An arginine stood out from the leucines, isoleucines and phenylalanines on one helical face of the target, a histidine kinase from Bacillota. That face was the site for an 86-residue minibinder. Nothing here was measured: all structures and outcomes are computed predictions.

Target sequence: MRFRKLLDVIQGQRHDFLNHLQVISGLLQLNKEERLRDYLAQISLELARFSKTARIKIPDVTACLLNTYYDAAMNQVDLELEVTSDFTGCVVPGPVVAEALERCMIPFFKSMESPHAQERFMKVYFEESEGNNICRLLFPEPPLEDLSHFENELNSVGSLLGPCGGWVNMAVANGGVEIFLVFPGNEKQ

Starting binder: SSRIKILLALLAKAFFEQQYHILYAASEEDDEYEGEVDRIGDLLDRFDSSDPEEFAEMFAEDDDDYGDDDSFILEVFKRLLEMLEE

Modelled complex:
């Protein structure tokens, strides 16, 4: 369950923060002001990345994104998140949105298990366009042998979203492959 | 320098804000976290209205209000107190 994994994320973040405080204390005692300022800036950037997950108003998706940051760290994947729509107008149930997103990420993270995967990034966008809530996943083109895994998961996602009026496709985009998840919304949002 | 102390206070506040949002999301699925969400919310409200030393003294004297389950919050404030006293 995605919320149980979220507890592990919380515990890890707390442990990391206490370690940050110990390093800060050491840098203060050694009077290394320039290094301390750089270290504080680094921590601030880490926190800003996680705070973007709170911009989504669907709790299941927030949990999914936090778990995805954890998975990205474990697989040395550079994960970039950009949120220009909070999905308030989304009429698809939150658990369905999160499941669709999770299933689309499975074949990507599986492809990142290979030591030969040199480009190790994923960009995730949450947008609104013409009354639709759109999530875009952008990542490097996978090896040919992995394409069937993407096709299988996208077919599963298509079956999941169809009853809710949503859909999914995969297309070539600048510098790689892009998956579009489209969730209907109300017109006045 | 005093600028570093201000940055440290702002960093601690940002971290507790992040914890609030994560725990709030978890609390919508499990009532167990509602108490901790409320406590961190109160902490953030007081953080805006108090200087760090006054705030930390309040926690040092009355840790029974937070119980054993809030040891993380107490540890953070103990560390902040030590850094501010240096």
């Amino acid at each position: 369950m995605r919320f149980r994994k979220l507890l592990d994320v919380i515990q890890g973040q707390r442990h990391d923060f206490l370690n940050h405080l110990q390093v800060i204390s050491g840098l203060l005692q050694l009077n290394k002001e320039e290094r301390l300022r750089d270290y504080l800036a680094q921590i601030s950037l880490e926190l800003a990345r996680f705070s973007k997950t709170a911009r989504i108003k669907i709790p299941d998706v927030t949990a999914c994104l936090l778990n995805t940051y954890y998975d990205a760290a474990m697989n040395q994947v550079d994960l970039e998140l950009e949120v220009t729509s909070d999905f308030t107008g989304c009429v698809v149930p939150g658990p369905v949105v999160a499941e669709a997103l999770e299933r689309c990420m499975i074949p990507f993270f599986k492809s990142m298990e290979s030591p030969h995967a040199q480009e190790r990034f994923m960009k995730v966008y949450f947008e609104e366009s013409e009354g639709n809530n759109i999530c875009r996943l952008l990542f490097p083109e996978p090896p040919l042998e992995d394409l069937s895994h993407f096709e299988n998961e996208l077919n599963s996602v298509g079956s999941l979203l169809g009853p809710c009026g949503g859909w999914v496709n995969m297309a070539v985009a600048n510098g790689g492959v892009e998956i579009f998840l489209v969730f209907p919304g109300n017109e006045k949002q | 320098s005093s600028r570093i102390k201000i940055l440290l206070a702002l960093l601690a506040k940002a971290f507790f804000e992040q914890q609030y949002h994560i725990l709030y999301a978890a609390s919508e699925e499990d009532d167990e976290y509602e108490g901790e969400v409320d406590r961190i919310g109160d902490l953030l409200d007081r953080f805006d209205s108090s200087d760090p030393e006054e705030f930390a003294e309040m926690f040092a004297e009355d840790d029974d209000d937070y119980g054993d389950d809030d040891s993380f919050i107490l540890e953070v404030f103990k560390r902040l107190l030590e850094m501010l006293e240096e």

The arginine, target R14, formed a salt bridge with binder E36 and a hydrogen bond with binder Q19. Helix 1 of the binder ran along the site from target L36 to target F3, while helix 4 lay against target L18, L21 and their neighbors. Each step made substitutions in the best design so far, called the template.

## Step 1: positions 15, 18, 23 and 29

The first substitutions were F15→I + Q18→I + L23→F + E29→H. Binder F15 had rested on target Q13, R14, F17 and L47, Q18 had hydrogen-bonded to target Q13, and L23 and E29 had touched target I10 and F3, respectively. The variant ranked far lower. It could not be placed reliably on the target, so contacts offered no way to assign the loss.

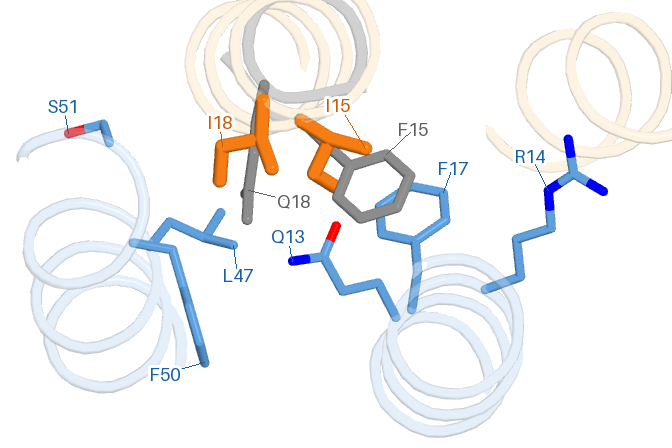
Q18→I and F15→I, with old side chains in gray, new ones in orange, and target residues including Q13, F17 and L47 in blue. Here and below, any dashes link polar atoms that lie close in one sampled model; the description keeps to bonds found in a majority of the models.

## Step 2: position 79

R79→K replaced an arginine that lay on target L21 and hydrogen-bonded to the backbone of target L18. The substitution was predicted to be tolerated, without gain, and was not adopted. Lysine kept the packing but lacked the hydrogen bond, which suggested that the bond contributed little.

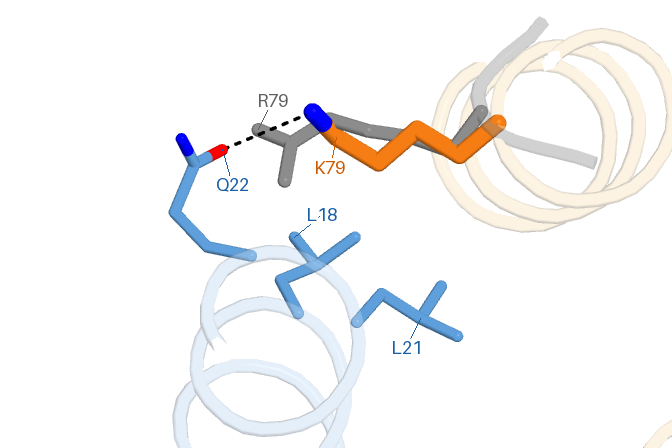
R79→K beside target L18, L21 and Q22.

## Step 3: position 3

Binder R3 sat close to another positive charge, target R37. With R3→E the design ranked higher and became the template. The glutamate formed a salt bridge with R37, and turning a repulsion into an attraction was the likely source of the gain.

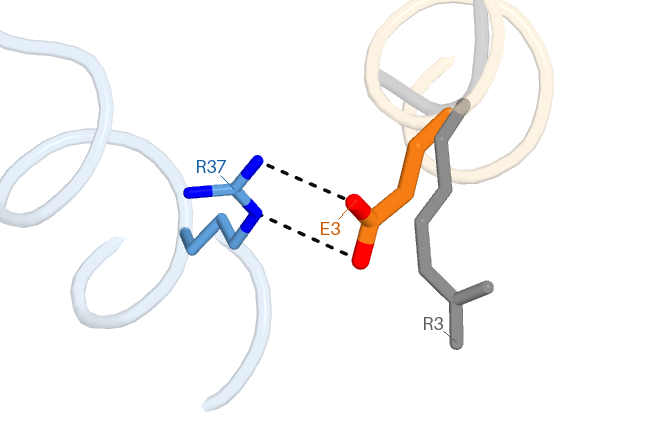
R3→E beside target R37.

## Step 4: positions 3, 25, 76 and 79

E3→Q + A25→D + V76→A + R79→A altered both main helices. E3 had paired with target R37, A25 had grazed target F3 and L6, V76 had met target F17 and L21, and R79 had also touched L21. The set was predicted to be damaging.

Q3 retained a hydrogen bond to R37, D25 only brushed target P59, A76 no longer reached F17, and A79 had no lasting contact. Losing the charge pair and thinning the packing of helix 4 could both have contributed.

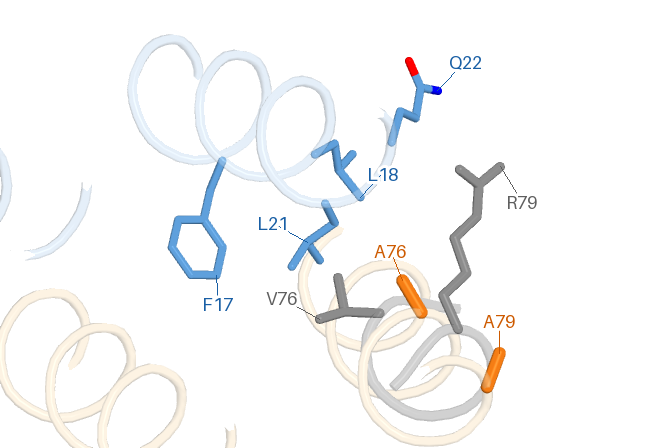
V76→A and R79→A near target F17, L18 and L21.

## Step 5: positions 7, 12, 36 and 83

Next came L7→A + A12→S + E36→D + M83→R. Binder L7 had contacted target L40, A12 had skimmed target F17, E36 had paired with target R14, and M83 had covered target L21, I24, S25 and L28. This design ranked lower.

A7 scarcely reached L40, S12 remained marginal, the shorter D36 lost the salt bridge, and R83 left the largely nonpolar patch for target Q29. Any of these losses might have mattered.

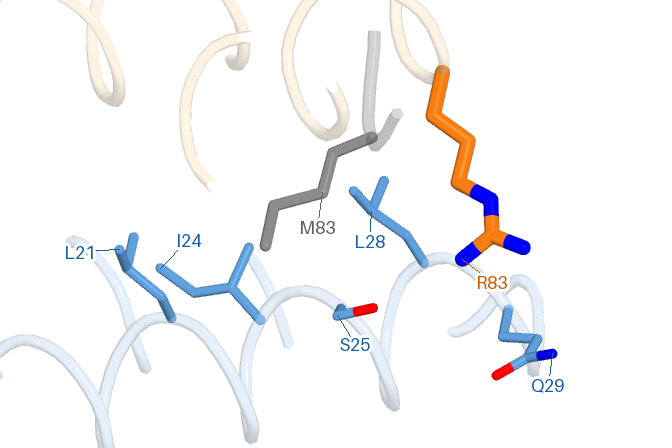
M83→R with target L21, I24, S25, L28 and Q29.

## Step 6: positions 18 and 22

Q18→N + I22→A shortened two side chains of helix 1. Q18 had engaged target Q13 and F50, and I22 had lain among target L6, I10 and L66. The pair was predicted to be advantageous and was carried forward.

N18 hydrogen-bonded to the backbone of target L47, A22 kept only I10, and binder Q19 gained a hydrogen bond to the I10 backbone. The smaller residues may have let the helix settle more favorably, though neither was tested alone.

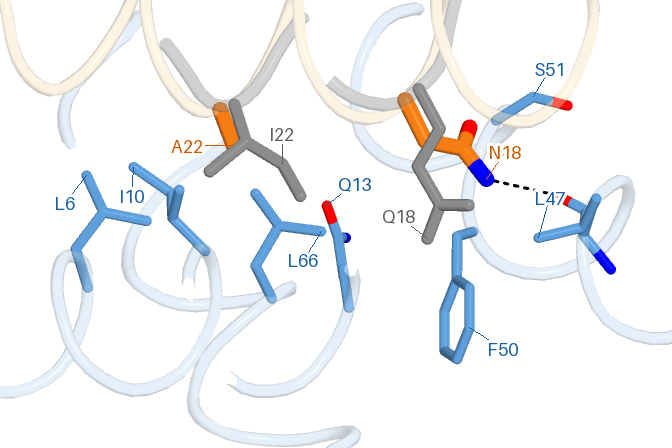
I22→A and Q18→N among target I10, Q13, L47, F50 and L66.

## Step 7: positions 26 and 28

In A26→Y + E28→P, the outgoing residues had touched target F3 and P59, respectively. The variant ranked below the template. Y26 spread over target F3, L6 and L7, but binder E29, D30 and Y33 all lost contact with F3, and P28 came away from the target. The tyrosine may have displaced its neighbors, and proline, lacking a backbone NH, may have disturbed the helix.

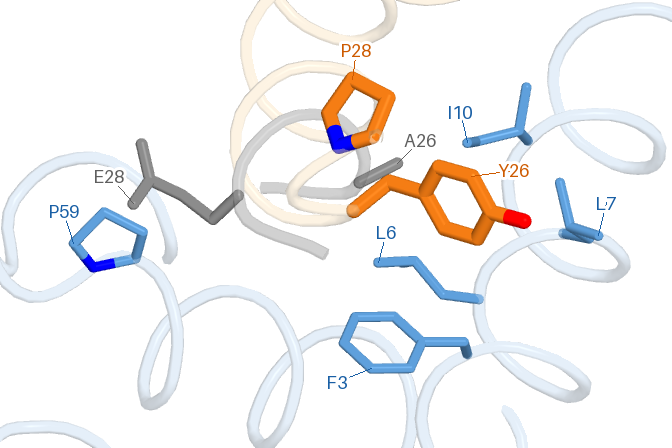
A26→Y and E28→P near target F3, L6, L7 and P59.

## Step 8: position 14

A14→E put a long, charged side chain where alanine had met target L47. The rank was essentially unchanged, and the template kept alanine. E14 preserved that contact and added hydrogen bonds to target S51 and the backbone of target A48. The cost of stripping water from a carboxylate may have offset these bonds.

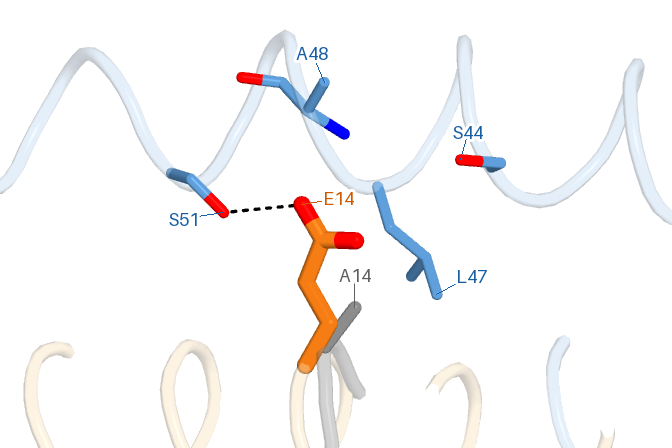
A14→E with target S44, L47, A48 and S51.

## Step 9: positions 7, 22, 24 and 25

This step combined L7→D + A22→K + Y24→S + A25→G. Binder L7 had rested on target L40, A22 on target I10, and A25 on target P59, which Y24 also grazed. The combination was predicted to be severely damaging.

K22 packed broadly and hydrogen-bonded to target Q13, but D7 hardly reached the target, and S24 and G25 had no stable contact. A charge facing nonpolar L40 and a helix-weakening glycine were plausible causes, although neither was isolated.

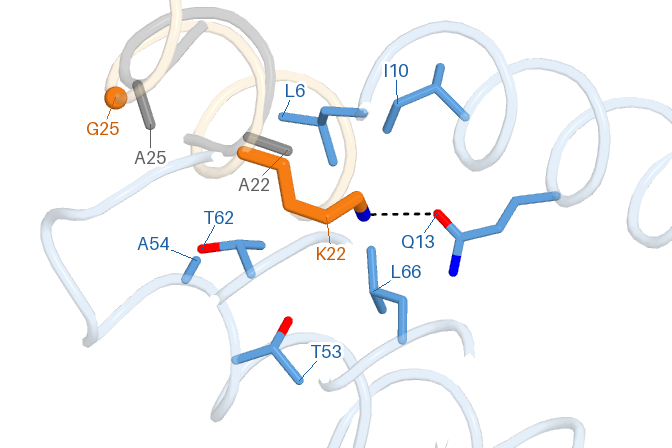
A22→K and A25→G near target I10, Q13, T62 and L66, with the old binder superimposed on the new pose.

## Step 10: positions 4 and 29

I4→M + E29→D changed opposite ends of helix 1, where I4 touched target L36 and E29 lay on target F3, near the like charge of target D60. The result ranked lower. M4 reached target E33 and R37 as well as L36, while D29 kept both the packing and the unfavorable neighbor. These contacts did not explain the decline.

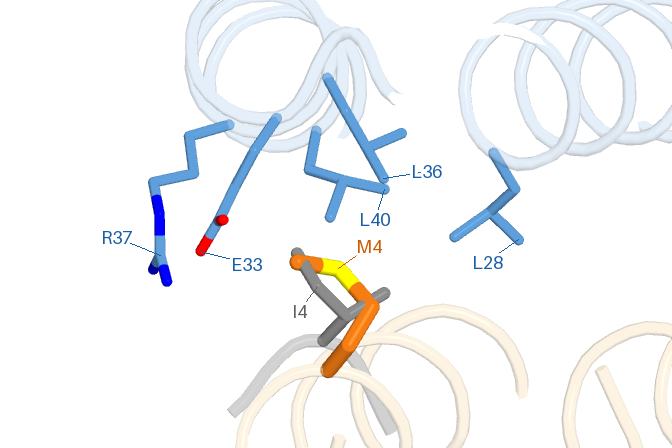
I4→M among target E33, L36, R37 and L40.

## Step 11: positions 11, 12, 22 and 29

The next set was L11→V + A12→T + A22→Q + E29→V. L11 had contacted target F17, I43 and L47, A12 had only brushed F17, A22 had touched target I10, and E29 still sat on target F3 near target D60. The design ranked higher, and all four substitutions entered the template.

V11 fitted among target F17, L40, I43 and S44, and T12 packed against F17. Q22 added target L66 and a hydrogen bond to target Q13, while V29 held F3 without the repulsion. Closer packing and charge relief probably shared the credit, in unknown proportions.

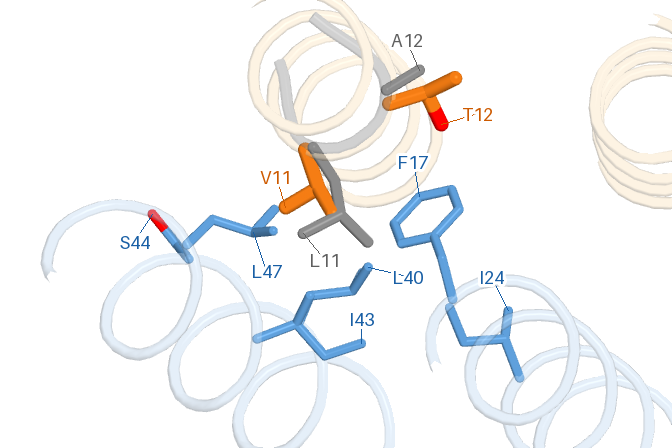
L11→V and A12→T with target F17, L40, I43, S44 and L47.

## Step 12: position 23

L23→M exchanged the leucine lying on target I10 for a more flexible side chain. It was predicted to be damaging. Methionine still touched I10, but contacts shifted elsewhere: among other gains and losses, binder V11 left target S44 and binder A14 left target L47. The local contact offered no explanation, though the binder may have been seated less well.

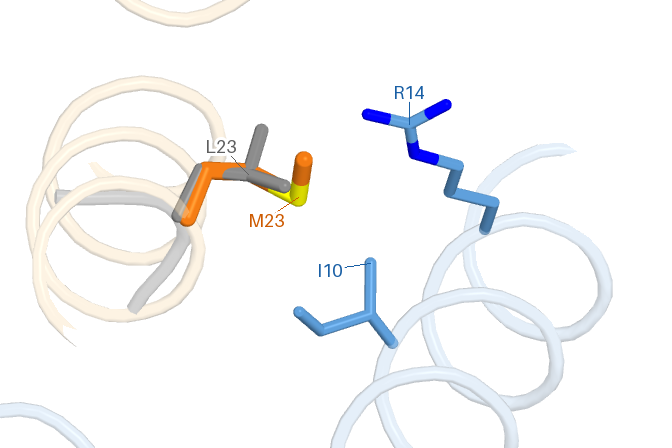
L23→M beside target I10 and R14.

## Step 13: position 1

The binder's terminal serine hydrogen-bonded to target E33. Replacing it, S1→Y, lowered the rank. Tyrosine lay against target L28 and E33 and hydrogen-bonded to target N31 instead. Extra contact therefore brought no benefit, perhaps because the original bond was worth more or because fixing a large residue at a loose terminus was costly.

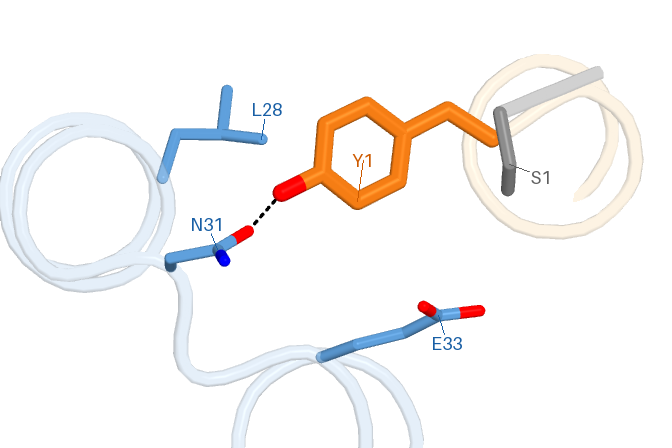
S1→Y near target L28, N31 and E33.

## Step 14: position 12

T12→N replaced the threonine resting on target F17. This single substitution ranked far below the template. Asparagine made only glancing contact with the ring. Threonine's methyl group probably suited the aromatic surface, and since the earlier alanine had also made little contact, the polar amide may have carried a penalty of its own.

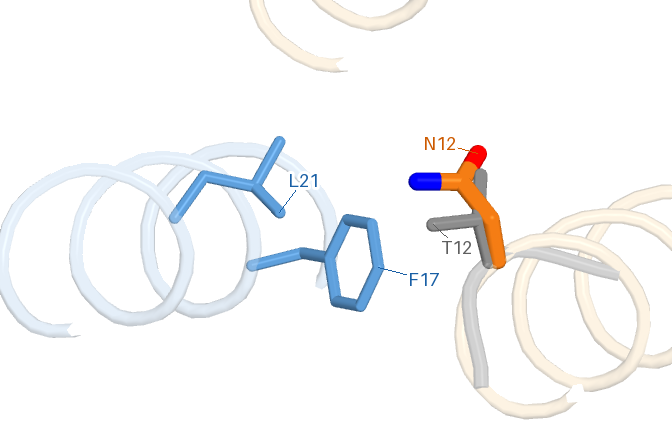
T12→N beside target F17 and L21.

## Step 15: position 80

On helix 4, L80→R changed a leucine seated against target L21, I24 and S25. The predicted damage was large. Arginine found no stable contact, binder I73 lost target F17 and L18, and binder L84 lost target L28. The mostly nonpolar patch apparently could not accommodate the charge, and packing loosened along the helix.

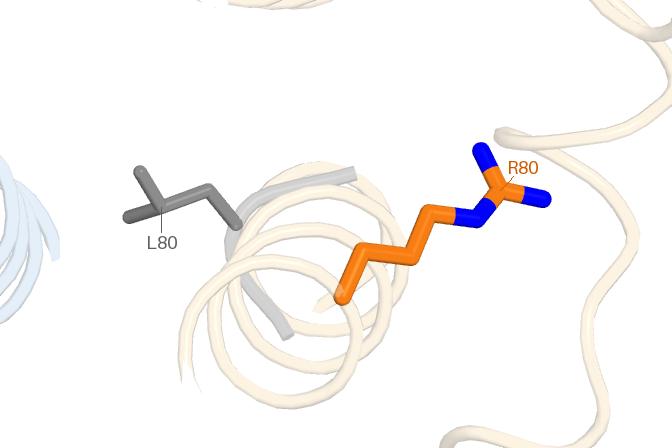
L80→R, with the old binder superimposed on the new pose and no target residue near enough to be drawn.

## Step 16: positions 33 and 80

Y33→A + L80→I involved the same leucine and a helix 2 tyrosine that touched target L7. The pair was predicted to be tolerated, ranking level with the template, which was retained. A33 left the interface and I80 kept only target L21. This suggested that the tyrosine contact was dispensable here and that position 80 could accept another aliphatic residue.

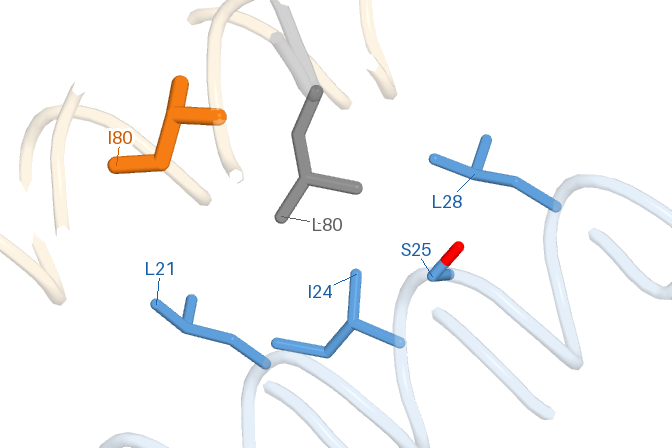
L80→I with target L21, I24, S25 and L28.

## Step 17: positions 4 and 15

Before I4→V + F15→M, I4 had contacted target E33, L36, R37 and L40, and F15 had contacted target R14, F17 and L47. The variant ranked much lower. V4 no longer reached R37 or L40, and M15 lost L47. Poorer filling at either position probably outweighed a new salt bridge between binder D70 and target R14.

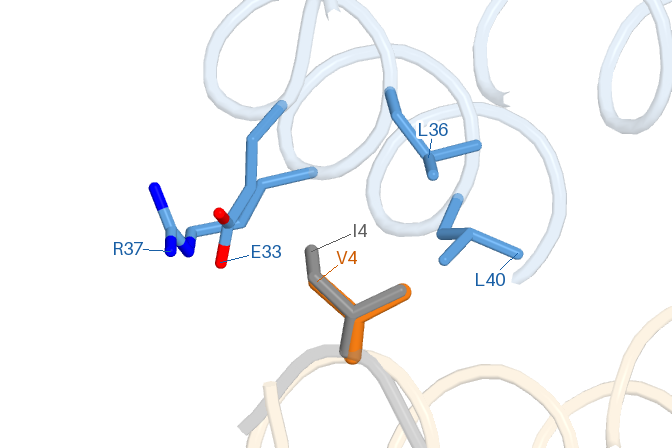
I4→V among target E33, L36, R37 and L40.

## Step 18: position 33

Y33→V changed only the tyrosine lying on target L7. It ranked lower. Valine kept that contact, but the binder shifted, and I4, V11 and A14 parted from target L40, S44 and L47, respectively. Because alanine had been tolerated alongside L80→I, the cause was less likely the missing ring than valine's branched shape, which helices accommodate less readily.

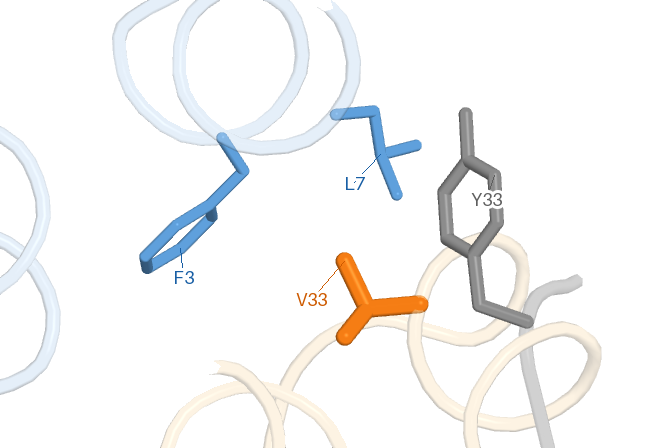
Y33→V beside target F3 and L7.

## The resulting design and the site's preferences

The best design was the template from step 11, which ranked far above the start and differed from it by R3→E + L11→V + A12→T + Q18→N + I22→Q + E29→V.

Final binder: SSEIKILLALVTKAFFENQYHQLYAASEVDDEYEGEVDRIGDLLDRFDSSDPEEFAEMFAEDDDDYGDDDSFILEVFKRLLEMLEE

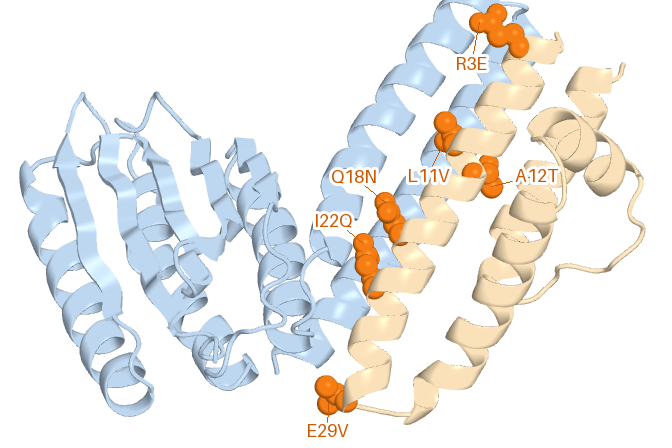
The final complex, with the target in pale blue, the binder in pale orange, and side chains that differ from the start as orange spheres.

The confidently modelled interface rested on binder helices 1 and 4. Along helix 1, the predictions favored closely fitted, largely nonpolar side chains: I4 against target L36 and L40, and V11, T12 and F15 around target F17. They also preferred leucine to methionine at position 23, against target I10. On helix 4 they favored an aliphatic residue at position 80, facing target L21.

Among polar residues, the clearest preference was for glutamate at binder position 3, opposite target R37. N18, Q22 and V29, like V11, were supported only as members of groups, while binder Q19 and E36 engaged target R14 in both the starting and final designs.

The predictions disfavored arginine at binder position 80, asparagine at 12, valine at 33, tyrosine at 1, and shrinking positions 4 and 15 together. Added contacts alone did not reliably raise the rank. What the predictions favored was a side chain matched to its patch of the target in size, polarity and charge.